Stepwise edits to a nanobody designed against a HicB family antitoxin

The target is a bacterial HicB family antitoxin from a type II toxin-antitoxin system.

Target sequence: MNKVPQLTAVIEREGDSYVSTCQELDIVSQGDTVEGARENLVEAVEGFLEVASQSEIRRRLKKET

Starting nanobody sequence: EVQLVESGGGLVQPGGSLTLSCAASGFSVKNLISAWYRQAPGKKRELVAGIDSAGITNYMDSVKGRFTISRDNAKNSVYLQMNSLRAEDTAVYYCATLYRGSSPGSRRLIIYRLWGQGTLVTVSS

All structures and outcomes described here are computed by a predictive model, and none has been measured.

Step 1 makes the edit S34M in the binder's CDR1 (numbering is sequential along each chain), where serine only grazes target V51. The design ranks worse than the starting sequence, which remains the reference, the best design so far. The model cannot place the edited binder reliably, perhaps because there is little room for methionine.

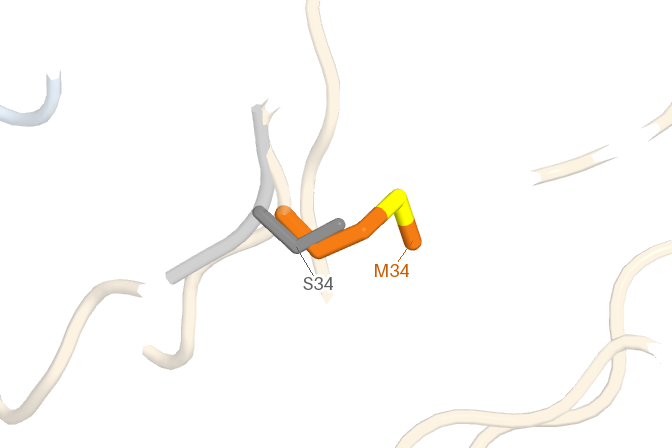
Binder edit S34M, with the old side chain in gray and the new in orange; target residues, blue in other close-ups, are too distant to appear. Only one of the repeated predictions is pictured each time, with dashes for its possible hydrogen bonds; a bond that most other predictions lack is treated as absent in the text.

Step 2 introduces G105N in CDR3, at a glycine that brushes target Q30. The edit is predicted to be neutral and is not kept. Asparagine makes only glancing contact with target E14 and S17, probably too little to matter.

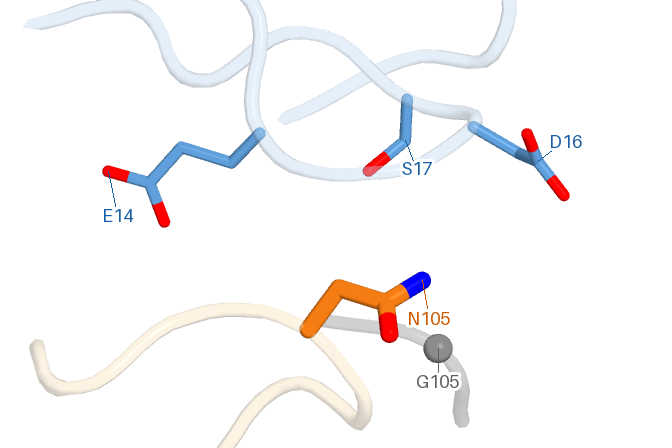
G105N near target E14, D16 and S17, with the old binder laid onto the new pose.

Step 3 tests I111T in CDR3, where isoleucine rests against target I27 and shares a backbone hydrogen bond with target V28. Predicted affinity rises, and this design becomes the reference. Threonine keeps both interactions, so the contacts do not explain the gain. It is smaller and more polar, but retains the beta branching that suits an extended backbone.

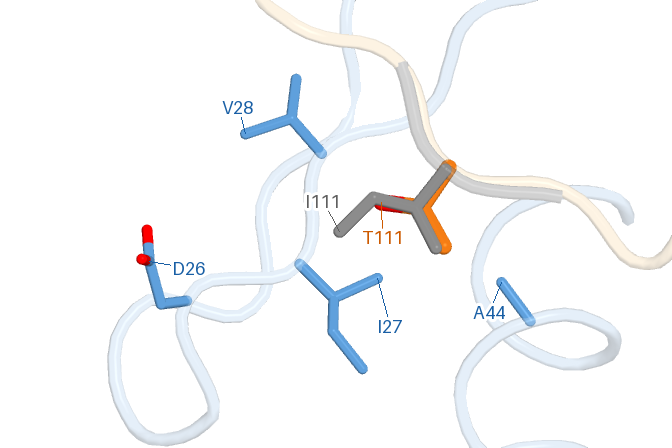
I111T with target D26, I27, V28 and A44.

In step 4, I110L alters the neighboring CDR3 residue, which lies along target strand residues V28, S29 and Q30. The ranking is about the same, and the reference stands. Leucine covers the same stretch, and binder R100 gains a hydrogen bond to the backbone of target D26. Either hydrophobic side chain seems adequate.

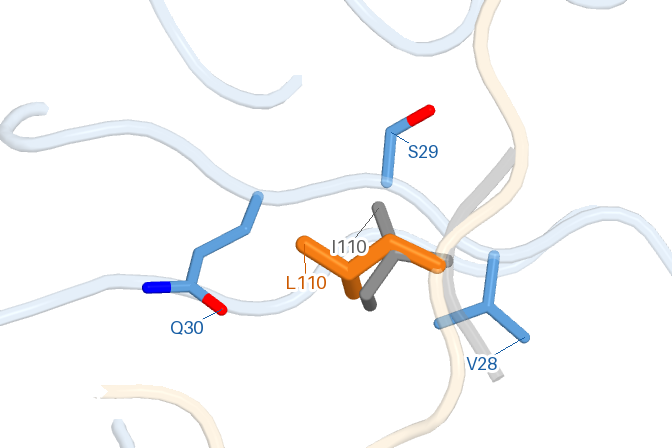
I110L beside target V28, S29 and Q30.

Step 5 makes L109W in CDR3, at a leucine in marginal contact with target V28. Predicted binding is essentially unchanged, so the edit is dropped. Tryptophan is just as marginal, suggesting that its extra bulk finds no target surface to cover.

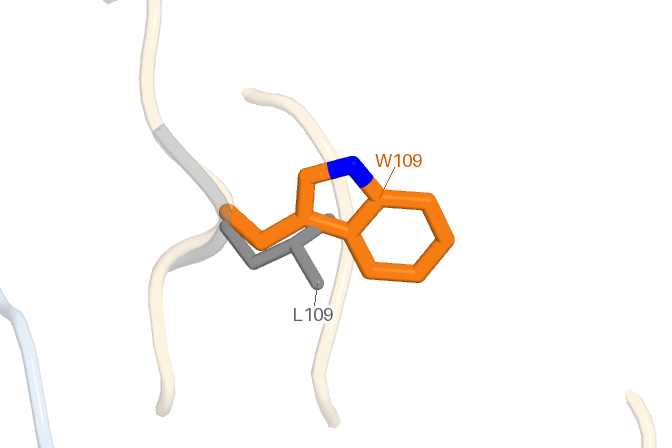
L109W, with no target residue near enough to be drawn.

Step 6 applies R113H to a CDR3 arginine that lies against target helix residues E43 and G47 and forms salt bridges with E43 and E50. The design ranks level with the reference and is set aside. Histidine retains only the packing against E43, while binder S103 gains a hydrogen bond to target Q30, which may offset the lost salt bridges.

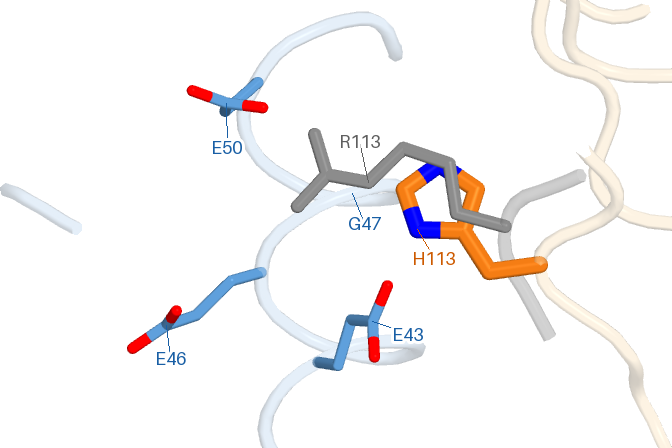
R113H with target E43, E46, G47 and E50.

Step 7 combines I33V in CDR1, I56E in CDR2, and R100D and I110L in CDR3. In the reference, I33 contacts target F48, V51 and E56, I56 meets target S53, R100 forms a salt bridge with target D26, and I110 covers target V28 to Q30. The combination is predicted to weaken binding and is discarded. No dependable pose emerges. Aspartate could repel target D26, but the cause is not isolated; only I110L has been tried alone, with a neutral result.

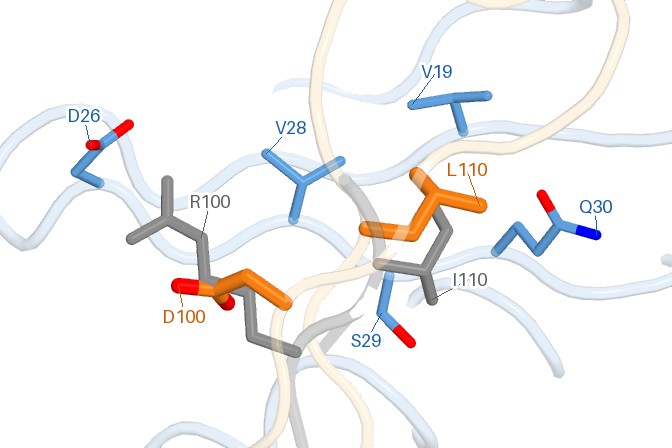
I110L and R100D with target V19, D26, V28, S29 and Q30.

Step 8 joins N58D in CDR2 with R108P, I110N and T111Q in CDR3. Binder N58 hydrogen bonds to the backbone of target V51, and R108 pairs with target E12 and E14 while touching V19 and V28. Binder I110 and T111 line the target strand from I27 to Q30. The design ranks far worse and is not kept. The model finds no convincing placement, possibly because proline and the loss of beta-branched residues disturb the strand pairing, although the effects cannot be separated.

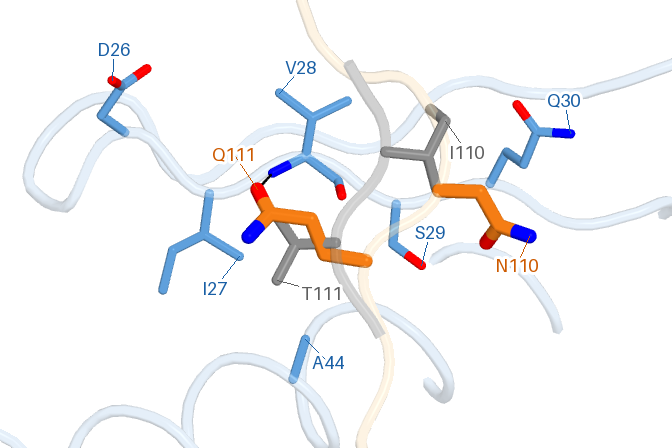
T111Q and I110N with target D26 to Q30 and A44.

Step 9 brings together S34G in CDR1, S53T in CDR2, and L109I and R113G in CDR3. Binder S34 and L109 skim target V51 and V28, respectively, binder S53 hydrogen bonds to target E56, and R113 bridges to target E43 and E50. Predicted affinity falls, leaving the reference in place. T53 keeps the hydrogen bonds and adds packing against E56, G34 and I109 stay peripheral, and G113 has no stable contact. Losing the arginine is a plausible but unisolated cause.

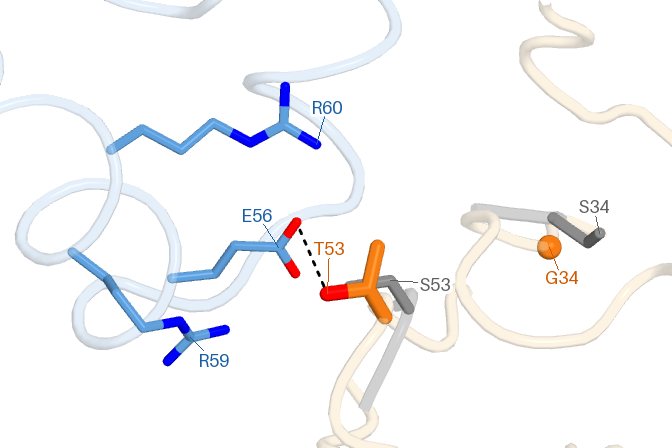
S53T and S34G with target E56, R59 and R60.

Step 10 tries I110Q alone, at the isoleucine covering target V28, S29 and Q30. By the model, this design is less likely to bind, and it is dropped. Glutamine touches and hydrogen bonds to Q30 only, while binder R108 gains packing against target E14. The new polar contact apparently does not replace hydrophobic coverage of the strand.

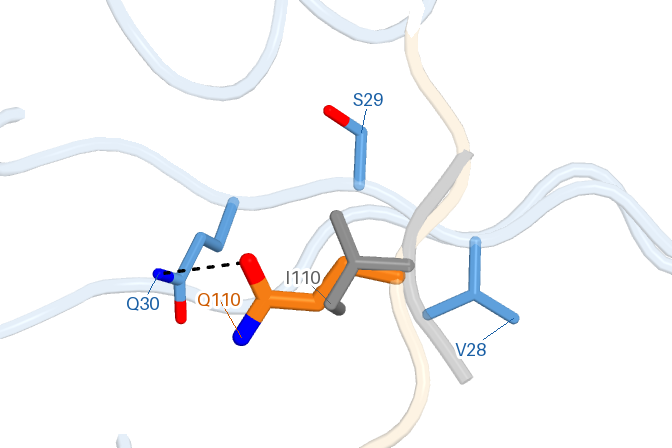
I110Q beside target V28, S29 and Q30.

Step 11 makes D52Q in CDR2. The aspartate hydrogen bonds to the backbone and side chain of target S53 and sits against target E56 despite their like charges. The edit is predicted to be deleterious and is not retained. Glutamine rests on target A52 without those bonds, and binder I33 and S53 lose their contacts with target E56. The short aspartate likely organizes a network worth more than relief from repulsion.

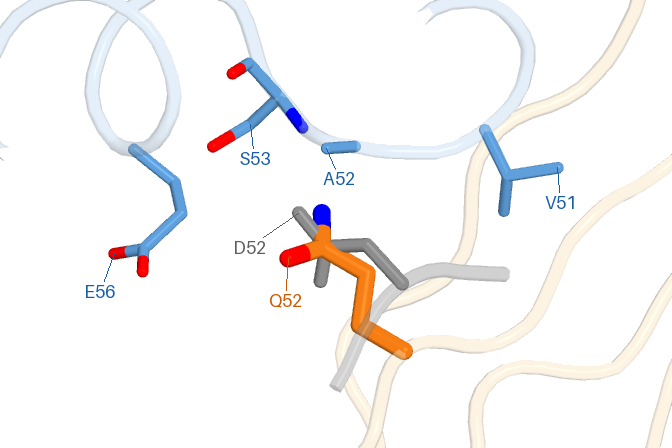
D52Q with target V51, A52, S53 and E56.

In step 12, I33L changes the CDR1 residue that contacts target F48, V51 and E56. The edit is predicted to strengthen binding and joins I111T in the reference. Leucine keeps F48 and V51 and exchanges E56 for target A52, while binder S103 gains a hydrogen bond to target Q30. Its shape may fit this nonpolar patch better.

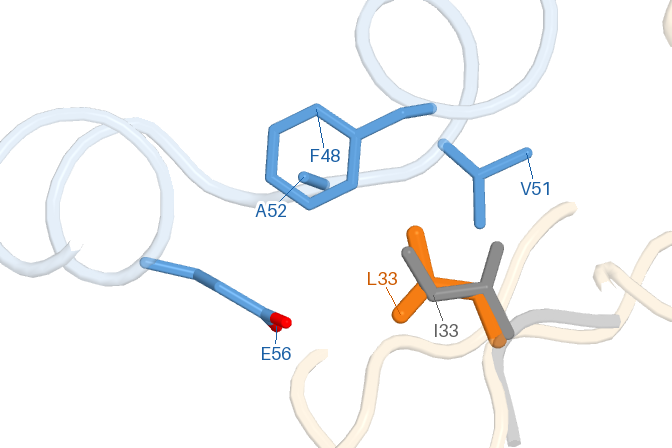
I33L with target F48, V51, A52 and E56.

Step 13 combines A54G in CDR2 with G105Y, S106T and Y112T in CDR3. Binder A54 grazes target E56, G105 brushes target E14, S17 and Q30, S106 hydrogen bonds to target Q30, and Y112 has no consistent partner. The design ranks better, and all four edits enter the reference. Y105 now lies against target S17 and T106 against target V19, while G54 remains marginal and T112 unengaged. Binder R108 trades its salt bridge with target E12 for one with D26, which binder R100 gives up, and binder T111 reaches target A44. Broader packing on the target strands may account for the gain, but no single edit can be credited.

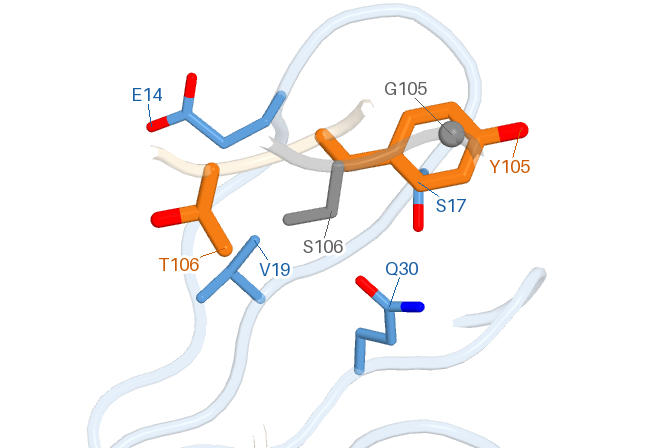
G105Y and S106T with target E14, S17, V19 and Q30, the old binder laid onto the new pose.

Step 14 tests S34Y at the CDR1 serine that skims target V51. Predicted affinity falls sharply, and serine stays. Tyrosine also makes scant contact with V51. Binder L33 gains contact with target E56 and R113 bonds to the backbone of target E43, but binder L98 and T111 lose target G47 and A44, respectively. As with methionine, bulk here may distort the surrounding binder surface.

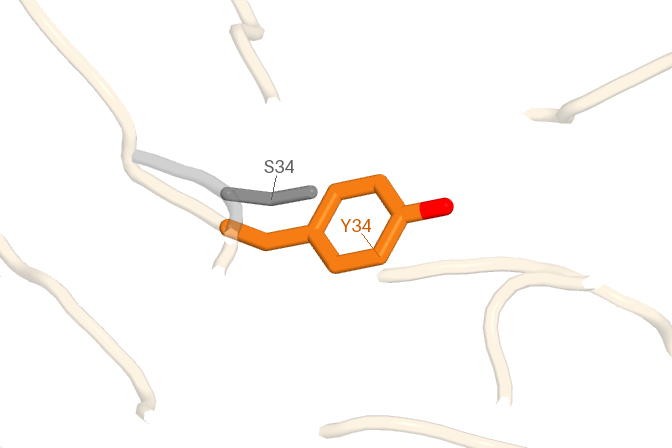
S34Y, with no target residue within drawing distance.

Step 15 repeats R113H on the current reference, where arginine touches target E43 and forms salt bridges with E43 and E50. This time the design ranks worse, and arginine is kept. Histidine again contacts only E43, and binder L98 loses target G47. The bond from binder S103 that appeared in step 6 is already present, so there may be nothing to offset the lost salt bridges.

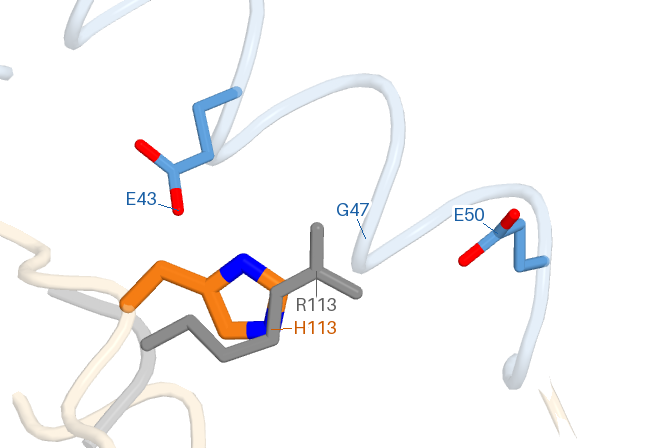
R113H with target E43, G47 and E50.

Step 16 makes S103T in CDR3, where serine hydrogen bonds to target Q30. The edit is predicted to weaken binding and is rejected. Threonine has no lasting target contact, binder Y105 leaves target S17, and binder R108 loses its salt bridge with target D26. The added methyl group probably shifts the loop.

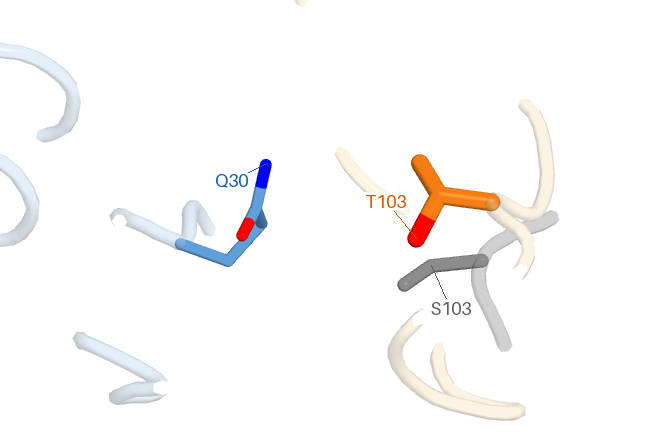
S103T with target Q30.

The best design is that of step 13, carrying I33L, A54G, G105Y, S106T, I111T and Y112T. It ranks far better than the start, and its interface is predicted with confidence.

Final sequence: EVQLVESGGGLVQPGGSLTLSCAASGFSVKNLLSAWYRQAPGKKRELVAGIDSGGITNYMDSVKGRFTISRDNAKNSVYLQMNSLRAEDTAVYYCATLYRGSSPYTRRLITTRLWGQGTLVTVSS

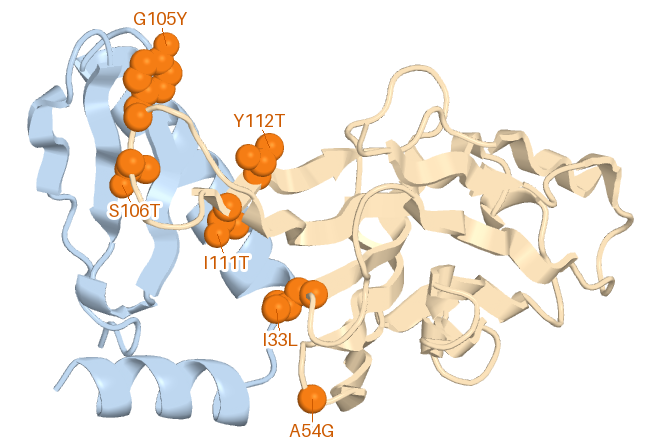
The whole final complex, with the target in pale blue, the binder in pale orange and side chains that differ from the start as orange spheres.

On the target's helical side, the predictions favor leucine at binder position 33, against target F48, V51 and A52, with binder L98 on target G47 and F48. Short polar residues at binder positions 52 and 53 hydrogen bond to target S53 and E56, and binder N58 bonds to the backbone of target V51. Arginine at 113 suits the acidic target pair E43 and E50, with binder Y37 also bonding to E50.

Along the target strands, the predictions favor isoleucine or leucine at binder position 110, threonine at 111 pairing with the backbone of target V28, and serine at 103 for target Q30. Binder Y105 and T106, favored only as part of a group, cover target S17 and V19, while binder R108 pairs with target D26. The model disfavors bulky residues at binder position 34, glutamine at 52 or 110, threonine at 103 and, in the final setting, loss of the arginine at 113.